The target is a SLAP domain-containing protein from Scopulibacillus.

Target sequence: MQQLLFHEKWEKALSKEDRILIEEIFHQSRGKEDLALQNIRVARNYQQDILASVLIENRTGKRVSLPFTLLYYEKSCKVAEYYFADYDLDVPPYTSMPWTFIFPADHVLNEPNLSEWHLELKKT

Starting minibinder sequence: MTEEEKKIYEEIKEKAKGYSEDIFEEIKNEADLEELKEILRDLNSEDIAPFMVFALFLIRKLR

Predicted complex (target, then binder):
Amino acid sequence: MQQLLFHEKWEKALSKEDRILIEEIFHQSRGKEDLALQNIRVARNYQQDILASVLIENRTGKRVSLPFTLLYYEKSCKVAEYYFADYDLDVPPYTSMPWTFIFPADHVLNEPNLSEWHLELKKT
Amino acid sequence: MTEEEKKIYEEIKEKAKGYSEDIFEEIKNEADLEELKEILRDLNSEDIAPFMVFALFLIRKLR
């Protein structure tokens, strides 16, 4: 059925506690959408990029890969937008995979609060 | 590694206690001085979790 997969390089970046958190998010997920982006954590780095970590949930029989554009919202406010093309991201069929998306500071359109956030895939 | 790089590298390991040697070895082998400084600076932020800093490093370095 749905499986949890860690990208080989992403797995190196995790502590045991991080892995437990992600496994809990995966097991508690009740989504039915073909593609979902479940929140894990958001932060800003020193350079003021927005780092948004999500569990990508592919519930289809097709692989999900780049390129695509993501919108970062806080409530109803679009705070950032970025076209992602350069990651080595490939989500197999019926697979959930954690990933960190980086919205560069010069693509931040409004000052973020880092609360009540979500990512949306932009329709092409 | 230079003495400056080693000092910063050891601070990174202290700040991110609980993470695996695999990520620290990757940083030791692949990061230059400026990258080490950036990693430490981000780890000193209260809001950012170490896995996010390390993901950023890996994404940028190993594309």
């Amino acid at each position: 059925m749905q499986q949890l997969l860690f990208h080989e390089k992403w797995e190196k970046a995790l502590s045991k506690e991080d892995r437990i958190l992600i496994e809990e998010i995966f097991h508690q997920s009740r989504g039915k959408e073909d593609l979902a982006l479940q929140n894990i954590r958001v932060a800003r780095n020193y350079q003021q990029d927005i780092l948004a970590s999500v569990l990508i949930e592919n519930r289809t029989g097709k692989r999900v890969s780049l390129p695509f554009t993501l919108l970062y919202y806080e409530k109803s406010c679009k705070v950032a937008e970025y076209y992602f093309a350069d990651y080595d991201l490939d989500v197999p069929p019926y697979t959930s995979m954690p990933w960190t998306f980086i919205f560069p500071a010069d693509h931040v359109l409004n000052e973020p609060n880092l609360s009540e956030w979500h990512l949306e895939l932009k329709k092409t | 590694m230079t003495e400056e790089e080693k000092k910063i590298y050891e601070e990174i390991k202290e700040k991110a206690k609980g993470y695996s040697e695999d990520i620290f070895e990757e940083i030791k082998n692949e990061a230059d001085l400026e990258e080490l400084k950036e990693i430490l600076r981000d780890l000193n932020s209260e809001d950012i979790a170490p896995f996010m800093v390390f993901a950023l490093f890996l994404i940028r370095k190993l594309r």

All structures and outcomes below are computed predictions, and none has been checked by experiment.

The first design makes the change M52->G in binder helix 4, where methionine lies against target strand residues R41, V42, A43 and L51. It ranks far worse than the starting sequence, and the model cannot place the binder with confidence. Glycine removes the nonpolar side chain and tends to destabilize helices, and either effect could be responsible.

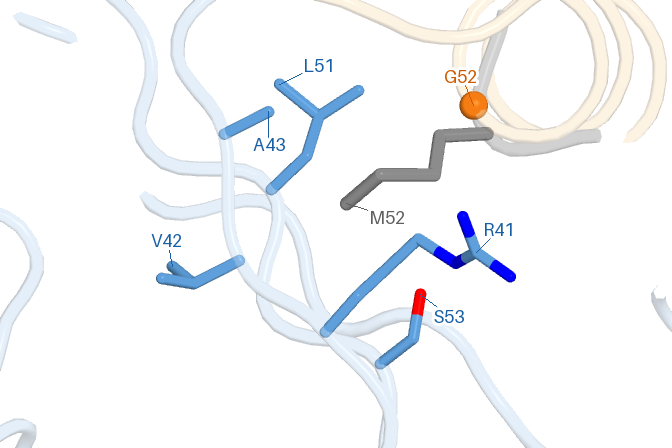
M52->G beside target R41, V42, A43, L51 and S53, with old side chains gray, new ones orange and target residues blue. These views use one predicted model apiece and draw its polar contacts as dashes; the text follows the consensus of the predictions, so the two can differ.

In the same helix, L56->D replaces a leucine that touches target I102. Predicted binding is essentially unchanged, and the parent sequence, meaning the best so far, is retained. Aspartate hydrogen-bonds to target N45 and contacts L51 and I102, while binder I59 reaches target T100. These gains may just offset the cost of placing a charge near nonpolar groups.

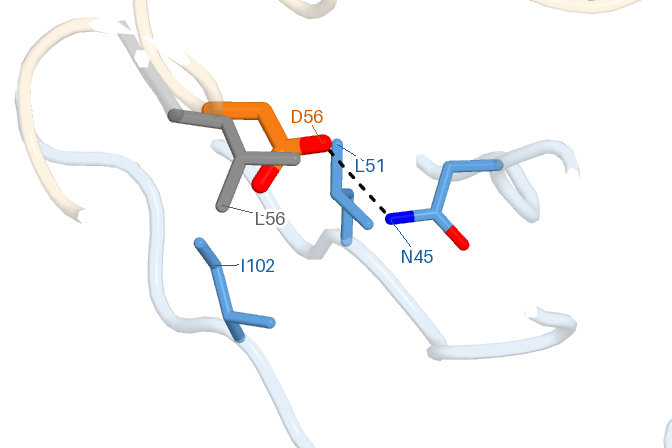
L56->D with target N45, L51 and I102.

Binder R41, in helix 3, rests on Y46 in a target loop. With R41->L, the design is inferior by the score and is dropped. Leucine still touches Y46, so contact alone does not explain the loss. Arginine's flat, charged tip may suit the aromatic ring better.

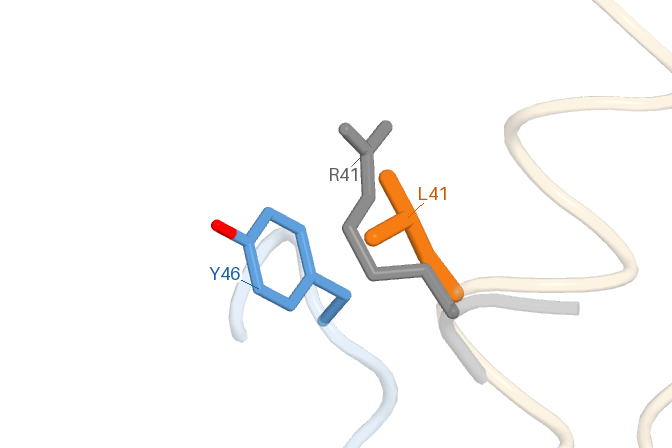
Binder R41->L with target Y46.

R41->M puts a longer, unbranched side chain in place of that same arginine beside Y46. This design also ranks worse than the parent sequence. Methionine keeps the contact, which suggests that reach and flexibility are not enough to replace arginine.

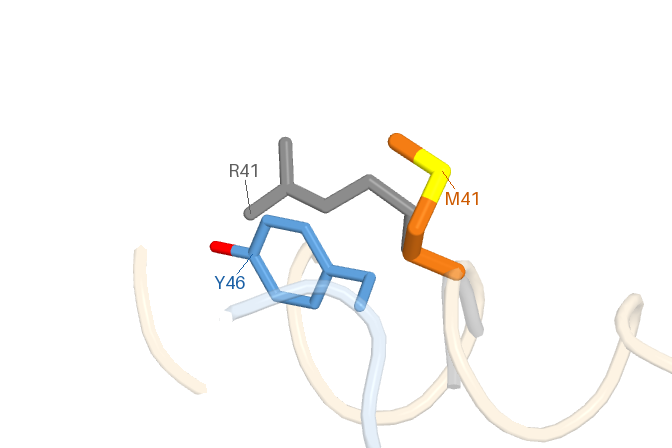
Binder R41->M with target Y46.

The next design is R41->F/F51->V/A55->Y. Binder R41 meets Y46, while in helix 4, F51 touches target W10, L14, D18, R41 and S53, and A55 only grazes W10, A13 and T100. The ranking hardly moves, so the parent sequence stays. F41 remains on Y46, V51 gives up target R41 and S53 but gains A13, and Y55 reaches K9, W10 and T100. Gains and losses may cancel, but they cannot be separated here.

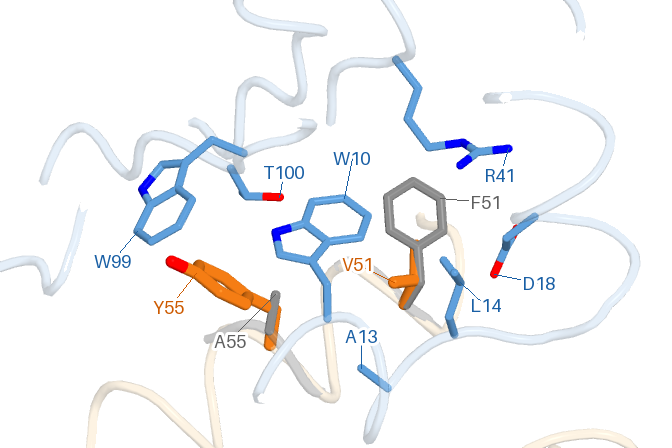
F51->V/A55->Y with target W10, A13, L14, D18, R41, W99 and T100.

F51->T/L62->A/R63->P alters the same phenylalanine and two residues of the binder's terminal loop, where L62 touches target K9 and R63 touches D86. Predicted binding is improved, and this becomes the parent sequence. T51 hydrogen-bonds to the backbone of target A13 and touches D18. A62 only brushes K9, but the P63 backbone accepts a hydrogen bond from it. The new polar contacts plausibly compensate for lost packing, although no single change can be credited.

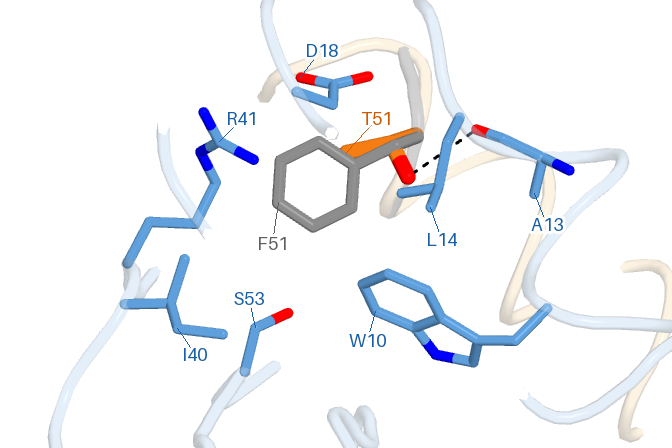
F51->T with target W10, A13, L14, D18, I40, R41 and S53.

In S20->L/I48->L/L58->A, binder loop residue S20 starts out hydrogen-bonded to the backbone of target K12. I48, in another loop, touches A43 and N45, and L58 in helix 4 lies on K9 and K12. The design is far inferior by the score and is discarded. No reliable binding arrangement emerges. Removing the serine hydroxyl, reshaping residue 48 and shortening residue 58 could each contribute.

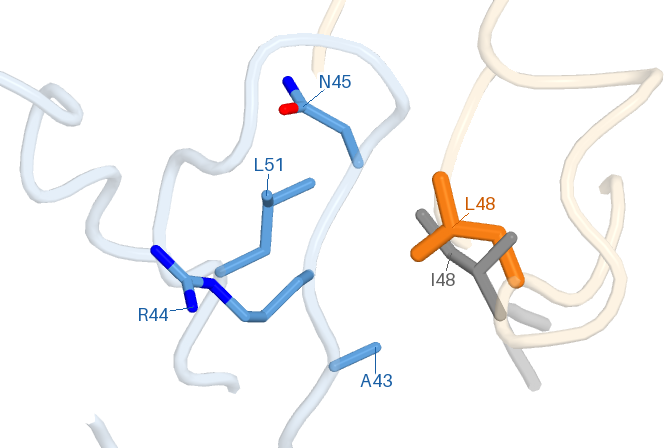
I48->L with target A43, R44, N45 and L51.

Y19->F/E26->D/R41->K makes conservative changes. Binder loop residue Y19 lies along target A13, L14 and S15 and hydrogen-bonds to D18, E26 in helix 2 forms a salt bridge with K12, and R41 meets Y46. The result ranks far worse than the parent sequence. D26 keeps the salt bridge and K41 stays on Y46. F19 keeps its packing but cannot hydrogen-bond to D18, which binder T51 now does. The missing hydroxyl and the missing arginine are both possible causes.

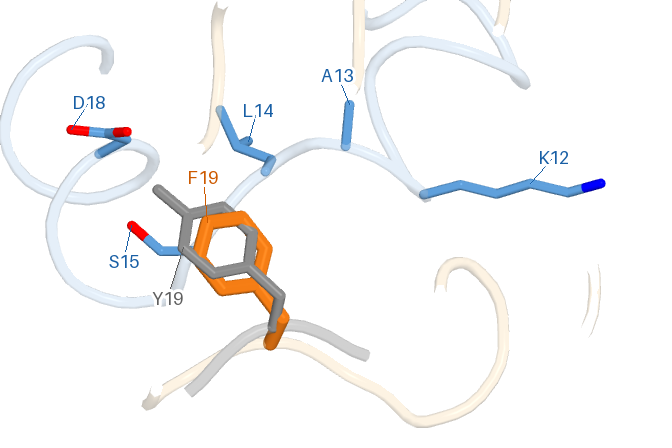
Y19->F with target K12, A13, L14, S15 and D18.

A55->I enlarges the helix 4 alanine that scarcely reaches target W10, A13 and T100. The design is predicted to bind more tightly and becomes the parent sequence. Isoleucine packs against all three and K9, probably filling space that alanine leaves empty between the target's helix and strand. Nearby, binder T51 gains a hydrogen bond to D18, while binder I23 loses contact with K12.

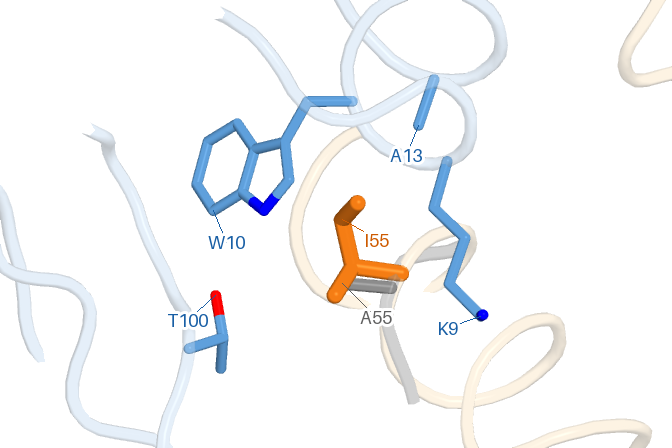
A55->I with target K9, W10, A13 and T100.

R41->F, now on its own, replaces the binder arginine on target Y46. Predicted binding is sharply reduced, and the change is rejected. Phenylalanine still touches Y46, but binder Y19 and T51 lose their contacts with A13, suggesting a shift across the interface. The earlier design containing F41 held its rank, so the cost appears to depend on the rest of the sequence.

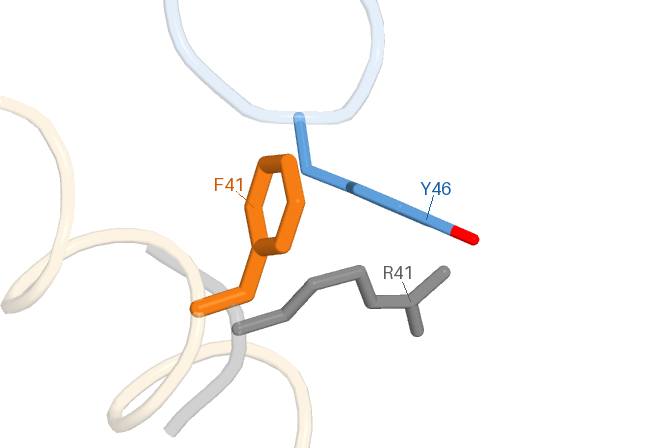
Binder R41->F with target Y46.

In binder helix 2, D22->A removes an aspartate at the edge of contact with target K12. The design ranks about level with the parent sequence and is not kept. Alanine is just as marginal, so this position probably contributes little.

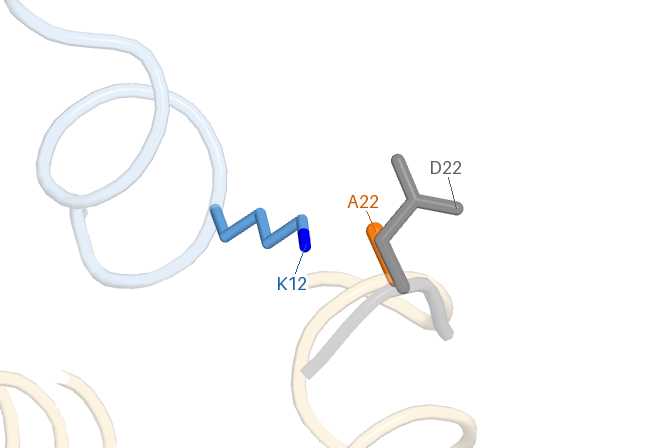
D22->A with target K12.

L56->D/R60->Q changes two helix 4 residues. In the current parent sequence, L56 touches target N45, L51 and I102, and R60 forms a salt bridge with D49. The pair is superior by the score and is carried forward. D56 hydrogen-bonds to N45 and touches L51, though it sits near the like charge of D49. Q60 rests on I102, and binder I59 and P63 gain contacts with T100 and Y87. Closer seating of this end of the binder may outweigh the lost salt bridge. L56->D alone was neutral in an earlier background, so the gain cannot be assigned to either change.

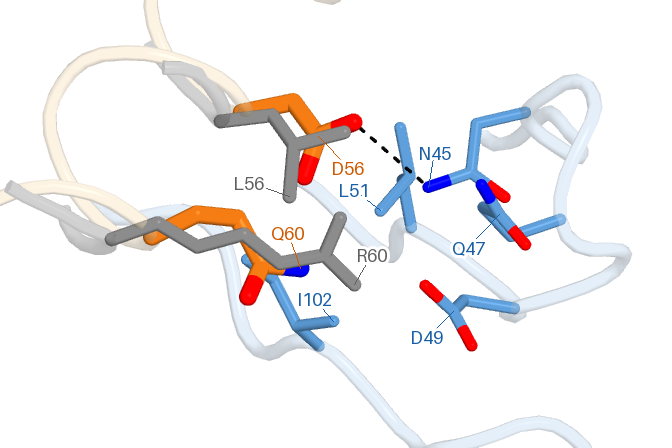
L56->D/R60->Q with target N45, Q47, D49, L51 and I102.

I48->M/M52->F/I55->V keeps each position nonpolar. Binder I48 touches target A43, M52 covers R41, V42, A43 and L51, and I55 meets K9, W10, A13 and T100. Predicted binding is greatly reduced, and the parent sequence stands. M48 makes only glancing contact, F52 turns toward W10, I40 and S53 while keeping R41, and V55 retains only W10. Binder D56 also loses its hydrogen bond to N45. Shape therefore seems to matter as well as hydrophobicity, though the individual costs are unknown.

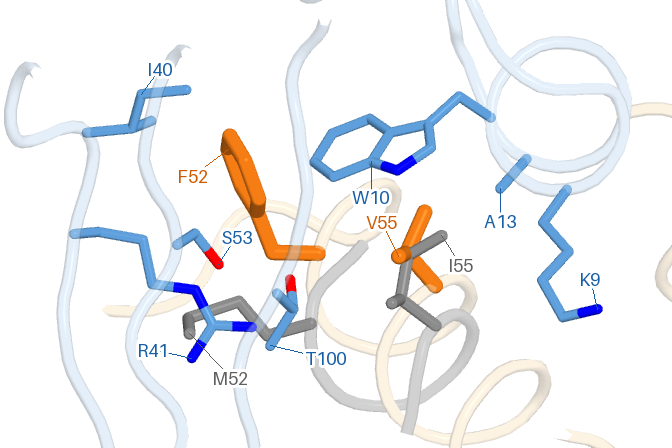
M52->F/I55->V with target K9, W10, A13, I40, R41, S53 and T100.

L58->F puts an aromatic ring where the helix 4 leucine lies against target K9. The design ranks far worse and is set aside. F58 still touches K9, but binder I55 and I59 no longer do, so the ring may displace the lysine from these neighbors.

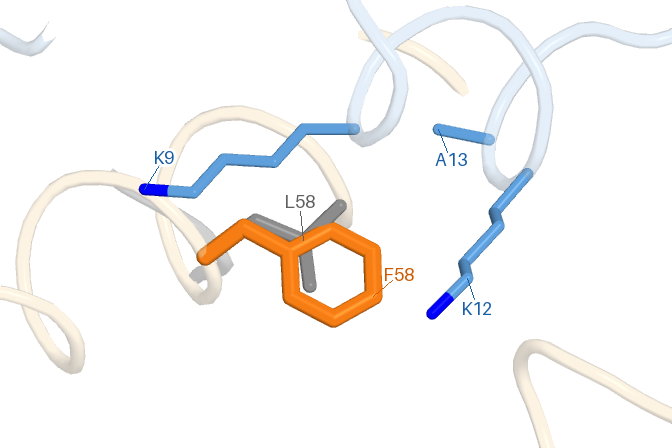
L58->F with target K9, K12 and A13.

Y19->L/F54->M/D56->E alters the tyrosine that spans target A13 to S15 and bonds to D18, the helix 4 phenylalanine on A13, and the aspartate bonded to N45. This design is predicted to bind more weakly than the parent sequence. L19 touches only S15, M54 hardly reaches A13, and binder T51 loses its bond to the A13 backbone. E56 keeps the N45 bond and adds packing, still near D49. The thinner coverage around A13 is a likely cause, but it is not isolated.

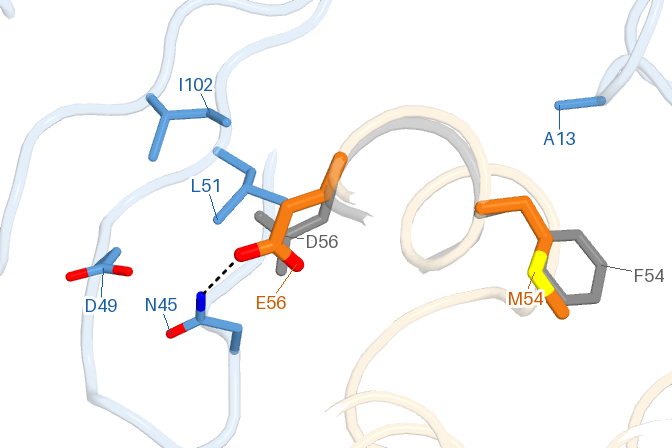
F54->M/D56->E with target A13, N45, D49, L51 and I102.

L58->Y offers a ring with a hydroxyl in place of the leucine on target K9. By the score it is far inferior, and leucine stays. Y58 touches K9 and K12, but binder I55 and I59 again lose K9, and F54 loses A13. Both aromatic replacements thus appear to disturb the surrounding packing.

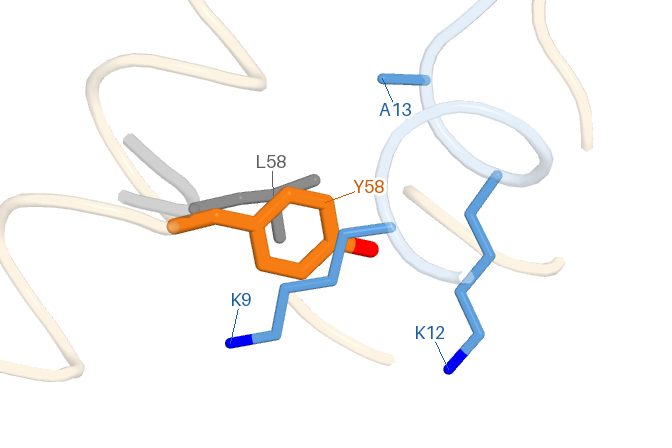
L58->Y with target K9, K12 and A13.

The best design overall carries F51->T/A55->I/L56->D/R60->Q/L62->A/R63->P. It ranks far better than the starting sequence, and its interface is predicted with confidence.

Final sequence: MTEEEKKIYEEIKEKAKGYSEDIFEEIKNEADLEELKEILRDLNSEDIAPTMVFIDFLIQKAP

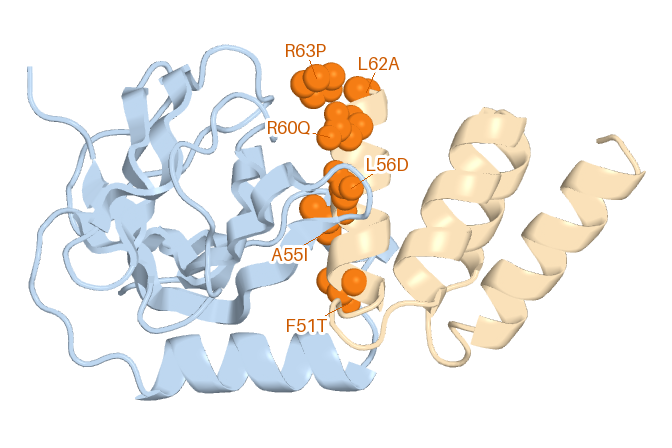
The final complex, with the target pale blue, the binder pale orange and side chains that differ from the start as orange spheres.

Against this target, the predictions favor a binder whose helix 4 supplies well-fitted nonpolar side chains: methionine at 52 on the strands around A43 and L51, isoleucine at 55 beside W10, and leucine at 58 on K9. Binder I59 extends this surface to target Y87, W99, T100 and I102, though it was never varied. Arginine is preferred at binder position 41, against Y46.

With evidence only from combined changes, the predictions also favor polar partners around this core: binder Y19 and T51 for target D18, S20 for the K12 backbone, and D56 for N45, along with Q60 and the A62 and P63 tail. Position 22 tolerates alanine. The predictions argue against glycine at 52, aromatic rings at 58, nonpolar replacements at 41, and combinations that thin the contacts around target K9 and A13.